# Mutating a nanobody against a GCN5-related N-acetyltransferase 5-like protein

The target is a GCN5-related N-acetyltransferase 5-like domain-containing protein from Bacillota, possibly just one domain of it.

Target sequence: MLISYLFDNLKVEKIILDTNINNTRAQHVYEKLGFKKIATRINSFKNQLGVFQSSIDYELINNDFLI

Starting nanobody, numbered sequentially along the chain: QVQLVESGGGLAKPGGSLRLSCVATGTISGIPLMGWYRQAPGKDRELVAEITEDRRTNYADSVKGRFTISRDDAKNAVYLQMSDLKSEDTAVYYCNIANRWDLPDGTMRLFYWGQGTRVTVSS

Here is the predicted structure of the unmutated complex.
Amino acid sequence: MLISYLFDNLKVEKIILDTNINNTRAQHVYEKLGFKKIATRINSFKNQLGVFQSSIDYELINNDFLI
Amino acid sequence: QVQLVESGGGLAKPGGSLRLSCVATGTISGIPLMGWYRQAPGKDRELVAEITEDRRTNYADSVKGRFTISRDDAKNAVYLQMSDLKSEDTAVYYCNIANRWDLPDGTMRLFYWGQGTRVTVSS
């Protein structure tokens, strides 16, 4: 599984994934994988047409690094 | 695989100086954030300094004016110049970076720690 490889083999401390607020498929996938929503950034960037877009940040922490 | 190589720690007297270096090697696709944390015996790991790819910096209050963080993107390196060292600066110093990957649906940021370099400040 990719997450266990990142945590166990590559020693990654945490993973942050972001996606557009309108991308509900990616959001569902990240939540199913155990990521927790930690931020929503409204109108934080512009698309190719100059229209403001919003994103959601998701976090998964490697428990081996919690202190 | 990303690897962090830290160097520059050691023994210093109060008022002395040390320069820490950390070089990130491996598959790297831009580093939006680089930084230094420290952990003294029996204490939690704390932020010392961080620097973004556009060179904005943030320092812990306890080190402002004495420590300077800088980065060299050509070498994927981050540096901590420590001056006017005090006994309370004694700790293991850890390099921290975030590696960024572009995905079809967004981005992924992977956070890594170095193994640490010891700094001891004593008379």

All structures and binding effects here are predictions, not measurements, and may be mistaken.

## 1. What does G106Y do in CDR3?

G106Y gives a much poorer predicted binder than the starting design. The binder's glycine only grazes the target's D18 and T19, and with tyrosine there the nanobody can no longer be placed reliably on the target. The ring may be too bulky, or the loop may need a backbone shape that glycine adopts easily.

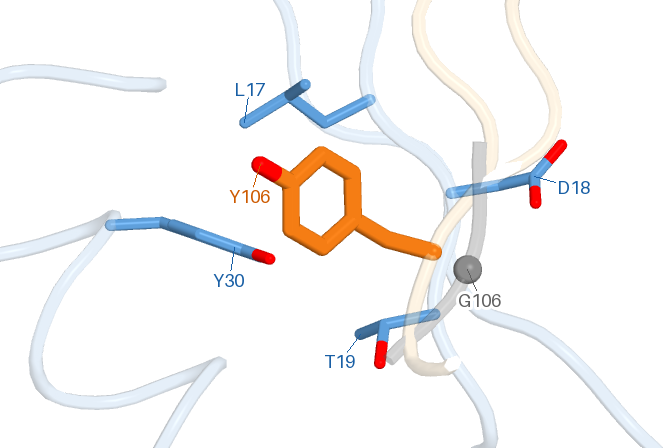
G106Y (old side chain gray, new orange) is shown with target residues L17, D18, T19 and Y30 in blue. In every panel, a dashed line is a polar contact in that particular model; some don't hold up in repeat predictions, and the text doesn't count them.

## 2. What happens with G30S in CDR1?

The result is a better predicted binder, and G30S is carried forward. Neither glycine nor serine at this binder position stays in touch with the target, so contacts do not explain the gain. Serine allows fewer backbone conformations and might steady CDR1.

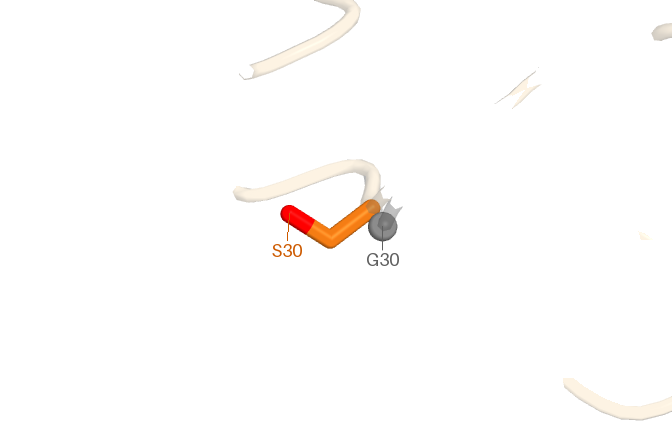
G30S is shown with no target residue near enough to draw.

## 3. How does F111V fare in CDR3?

It is a poorer predicted binder than the best design so far. The binder's F111 forms main-chain hydrogen bonds with the target's E13 and K14 and rests against K14 and I16, all in one strand. Valine keeps the bonds and the K14 contact but loses I16. The broad ring probably covers this surface in a way a short, branched side chain cannot.

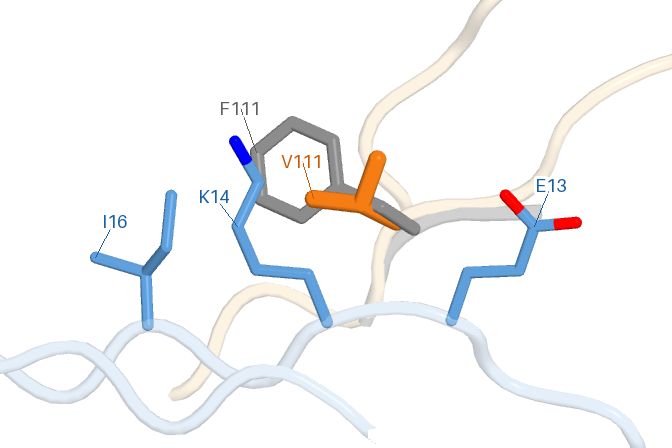
F111V is shown with the target's E13, K14 and I16.

## 4. What comes of N96D+G106A in CDR3?

Together they make a poorer predicted binder. The binder's N96 hydrogen bonds to the target's E13, whereas aspartate puts one negative charge beside another. At 106, glycine brushes the target's D18, while alanine also brushes L17, T19 and Y30. The neighboring binder residue T107 loses its side-chain hydrogen bond to D18. Repulsion and crowding are both plausible, and this trial cannot separate them.

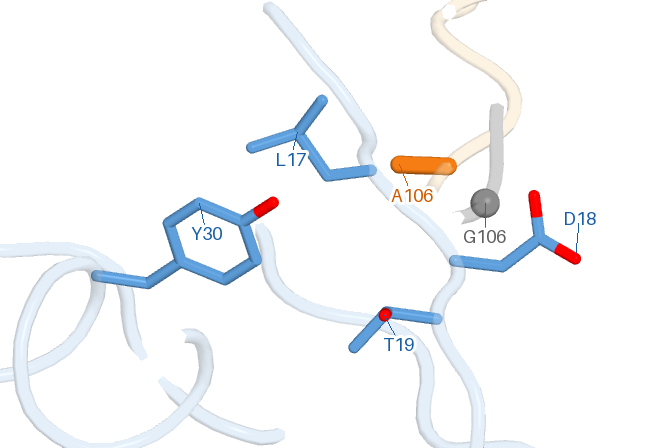
G106A is shown with the target's L17, D18, T19 and Y30.

## 5. What is the effect of M108L in CDR3?

M108L yields a poorer predicted binder. Both side chains lie against the target's L17, and the binder's D105 even gains hydrogen bonds to the target's T19 and N23, so the contacts do not account for the decline. Unbranched, flexible methionine may simply fit this hydrophobic spot more closely.

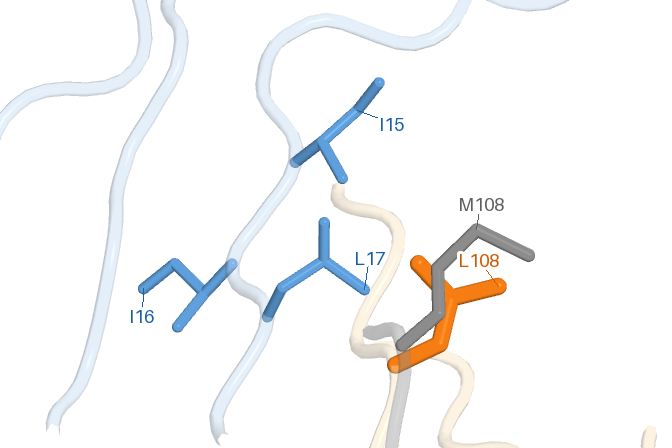
M108L is shown with the target's I15, I16 and L17.

## 6. What does D105E do in CDR3?

The variant is a comparable predicted binder, and the best design so far keeps its aspartate. Either residue makes a backbone hydrogen bond to the target's T19. That bond does not depend directly on side-chain length, and the charge is unchanged, which may be why the extra carbon matters little.

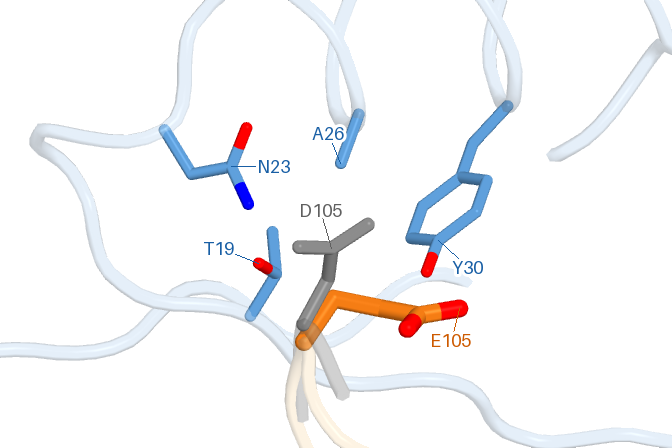
D105E is shown with the target's T19, N23, A26 and Y30.

## 7. How does T107S turn out in CDR3?

This mutation produces a better predicted binder and joins G30S in the best design so far. Like threonine, serine hydrogen bonds to the target's D18 through both backbone and side chain, though it no longer presses against that residue. The binder's D105 also gains a hydrogen bond to the target's N23. Removing the methyl group while keeping the hydroxyl may let the loop settle a little differently.

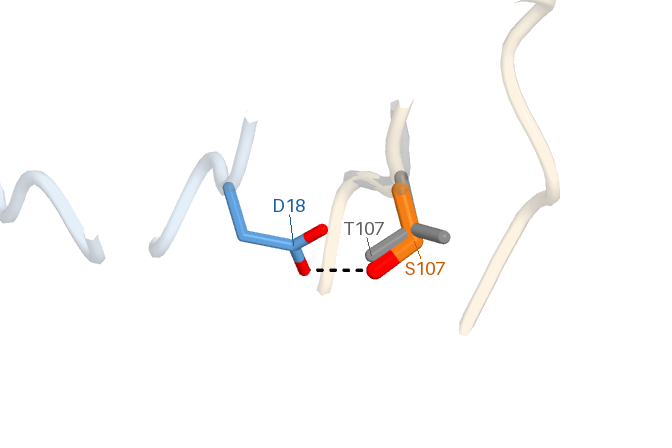
T107S is shown with the target's D18.

## 8. What happens with F111M in CDR3?

Methionine here makes a much poorer predicted binder. As with valine, the main-chain bonds to the target's E13 and K14 survive, as does the contact with K14, but I16 is left untouched. Methionine is long and hydrophobic, so those qualities alone seem insufficient. The flat, rigid shape of phenylalanine may be what suits this surface.

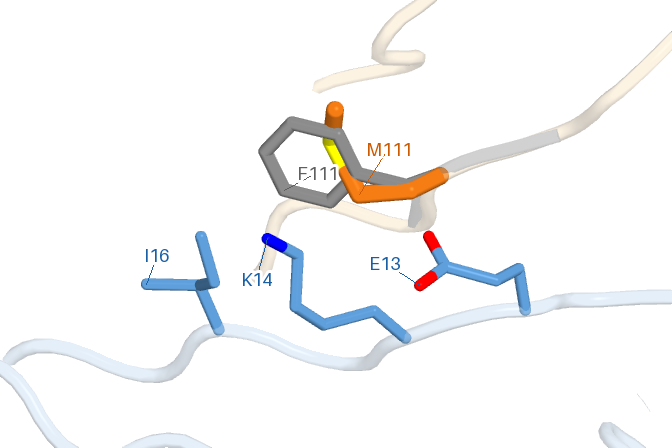
F111M is shown with the target's E13, K14 and I16.

## 9. What do D102P+L103T do in CDR3?

The pair gives a better predicted binder, and both mutations are kept. Binder position 102 has no lasting contact with the target before or after. L103 skims the target's L17 and Y30, and threonine gives up even that. Nearby, the binder's D105 comes to rest against A26 in a target helix. Proline restricts the backbone and threonine reduces exposed hydrophobic surface, so the loop may be better shaped, but neither mutation can be credited alone.

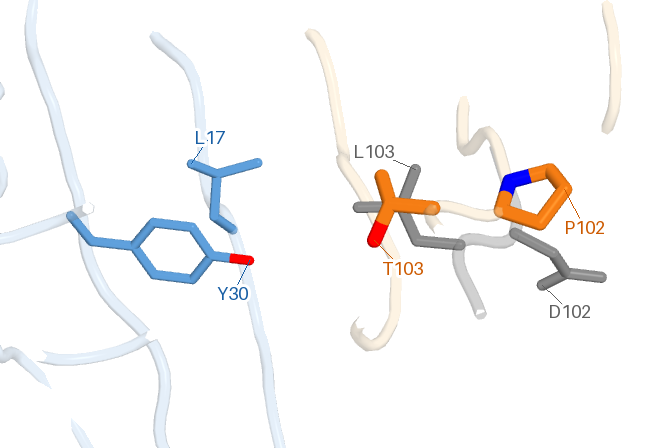
D102P and L103T are shown with the target's L17 and Y30.

## 10. How does G106I+L110G fare in CDR3?

It is a much poorer predicted binder. Beforehand, the binder's G106 lightly meets the target's D18, and L110 nestles among the target's L6, V12 and I15. Afterward, the prediction finds no dependable binding arrangement. Isoleucine adds bulk where tyrosine was unfavorable, while glycine strips the side chain from a hydrophobic cluster. Either could be responsible.

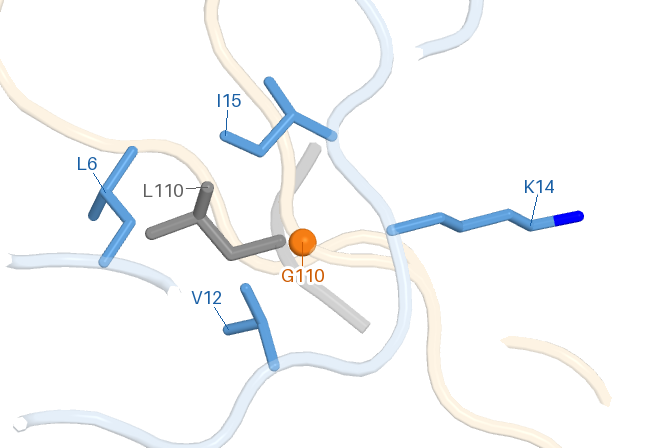
L110G is shown with the target's L6, V12, K14 and I15.

## 11. What is the effect of S107T in CDR3?

Restoring threonine gives an about equally good predicted binder, so serine stays. Both residues make the same backbone and side-chain hydrogen bonds with the target's D18. The advantage serine showed in trial 7 does not reappear now that binder positions 102 and 103 have changed, so it may depend on the surrounding loop or be less firm than it looked.

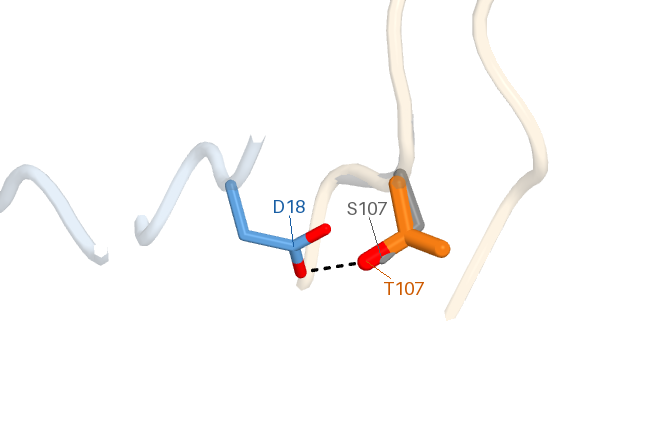
S107T is shown with the target's D18.

## 12. What comes of R109I in CDR3?

A much poorer predicted binder results. The binder's R109 pairs its backbone with the target's I16, lies along that residue and forms a salt bridge with the target's D57, despite the nearby positive charge of the target's R41. Isoleucine retains only the backbone pairing. Arginine's reach and charge appear to be worth more than any relief from R41.

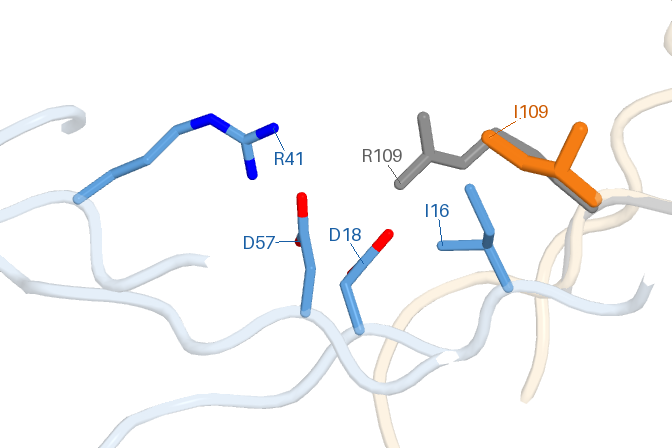
R109I is shown with the target's I16, D18, R41 and D57.

## 13. How does R109Y+Y112F in CDR3 turn out?

This combination is a poorer predicted binder. Tyrosine at 109 keeps both the backbone pairing and the side-chain contact with the target's I16, and it hydrogen bonds to D18. However, the salt bridge to the target's D57 is gone, and the binder's S107 loses its side-chain bond to D18. At 112, phenylalanine leans on the target's V12 just as tyrosine does. The contacts point toward position 109, although Y112F is not tested alone.

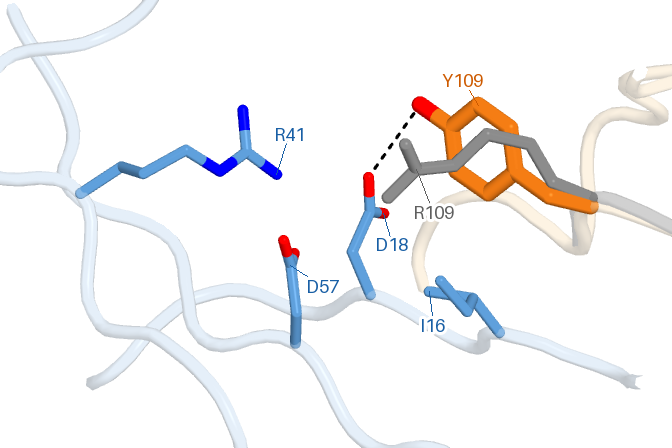
R109Y is shown with the target's I16, D18, R41 and D57.

## 14. What happens with D105G+F111L in CDR3?

These mutations leave a much poorer predicted binder. Glycine at 105 keeps the backbone bond to the target's T19 but loses aspartate's hydrogen bond to N23 and its contact with A26. Leucine at 111 preserves phenylalanine's contacts with the target's E13, K14 and I16, while the binder's N96 stops bonding to E13. The cost could come from the missing aspartate, a looser loop or the missing ring, since touching the same residues need not mean fitting them equally well.

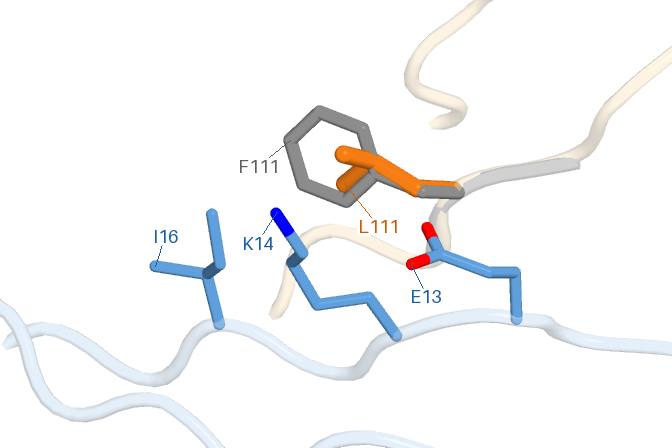
F111L is shown with the target's E13, K14 and I16.

## 15. What does D54G do in CDR2?

It makes neither a better nor a poorer predicted binder and is not carried forward. Binder position 54 has no persistent target contact with either residue. The hydrogen bond from the binder's N96 to the target's E13 disappears without evident cost, which suggests that this bond is not essential.

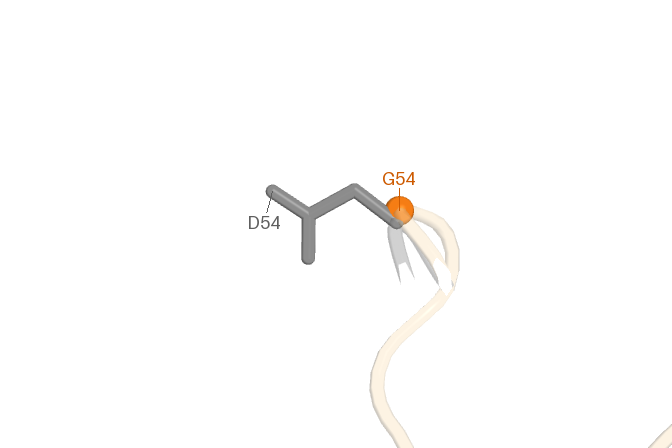
D54G is shown with no target residue within drawing range.

## 16. What is the effect of N99D+R109Y in CDR3?

The outcome is a poorer predicted binder. Neither asparagine nor aspartate at binder position 99 holds a contact with the target. Tyrosine at 109 again keeps the interactions with the target's I16 but forfeits the D57 salt bridge, and this time it makes no bond to D18. The binder's S107 again loses its side-chain bond to D18. Similar losses with a different partner mutation make R109Y the likelier cause, though N99D may contribute.

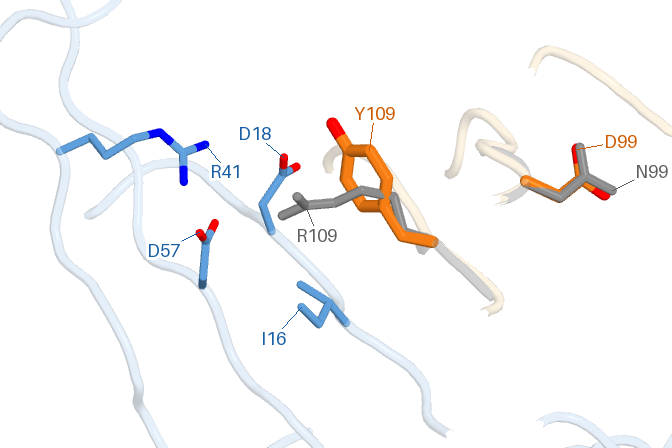
R109Y and N99D are shown with the target's I16, D18, R41 and D57.

## Which design is best overall?

The design from trial 9, carrying G30S+D102P+L103T+T107S, is a much better predicted binder than the start, and its interface is modelled with confidence.

Final sequence: QVQLVESGGGLAKPGGSLRLSCVATGTISSIPLMGWYRQAPGKDRELVAEITEDRRTNYADSVKGRFTISRDDAKNAVYLQMSDLKSEDTAVYYCNIANRWPTPDGSMRLFYWGQGTRVTVSS

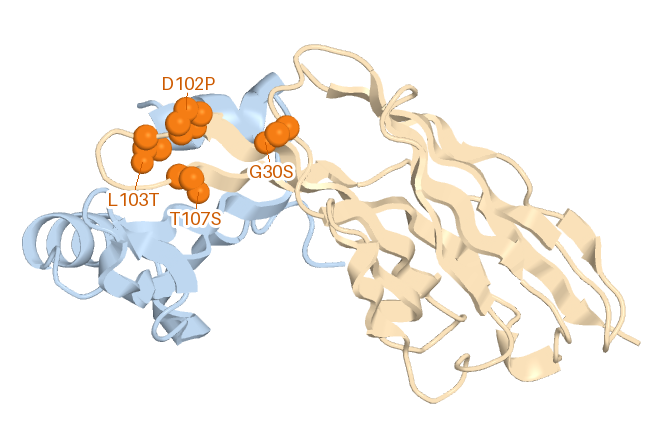
The whole final complex is shown with the target pale blue, the binder pale orange and the side chains that differ from the start as orange spheres.

## What does this target want from a binder?

The predictions favor a CDR3 that runs along the target strand from E13 to T19, hydrogen bonding through its backbone at binder positions 105, 107, 109 and 111. That pairing is not enough by itself, since several poorer variants retain it.

On the binder, the favored side chains are arginine at 109, reaching the target's D57, and phenylalanine at 111, covering K14 and I16. Methionine at 108 lies against the target's I15 and L17, and leucine at 110 sits among L6, V12 and I15. Position 107 suits a small hydroxyl side chain, serine or threonine, for the target's D18. Position 105 accepts aspartate or glutamate, with aspartate reaching the target's N23 and A26. The binder's Y112 adds contact with the target's V12, and framework residue W113 meets E13 and F65.

The predictions argue against enlarging the binder's G106, replacing R109 or F111, or putting leucine at 108. Glycine at 105 or 110 and a negative charge at 96 also look risky, though each appears only alongside another mutation. The gains come from a subtle change at 107 and from positions with little or no target contact, so the predictions favor preserving the central contacts while adjusting the loops around them.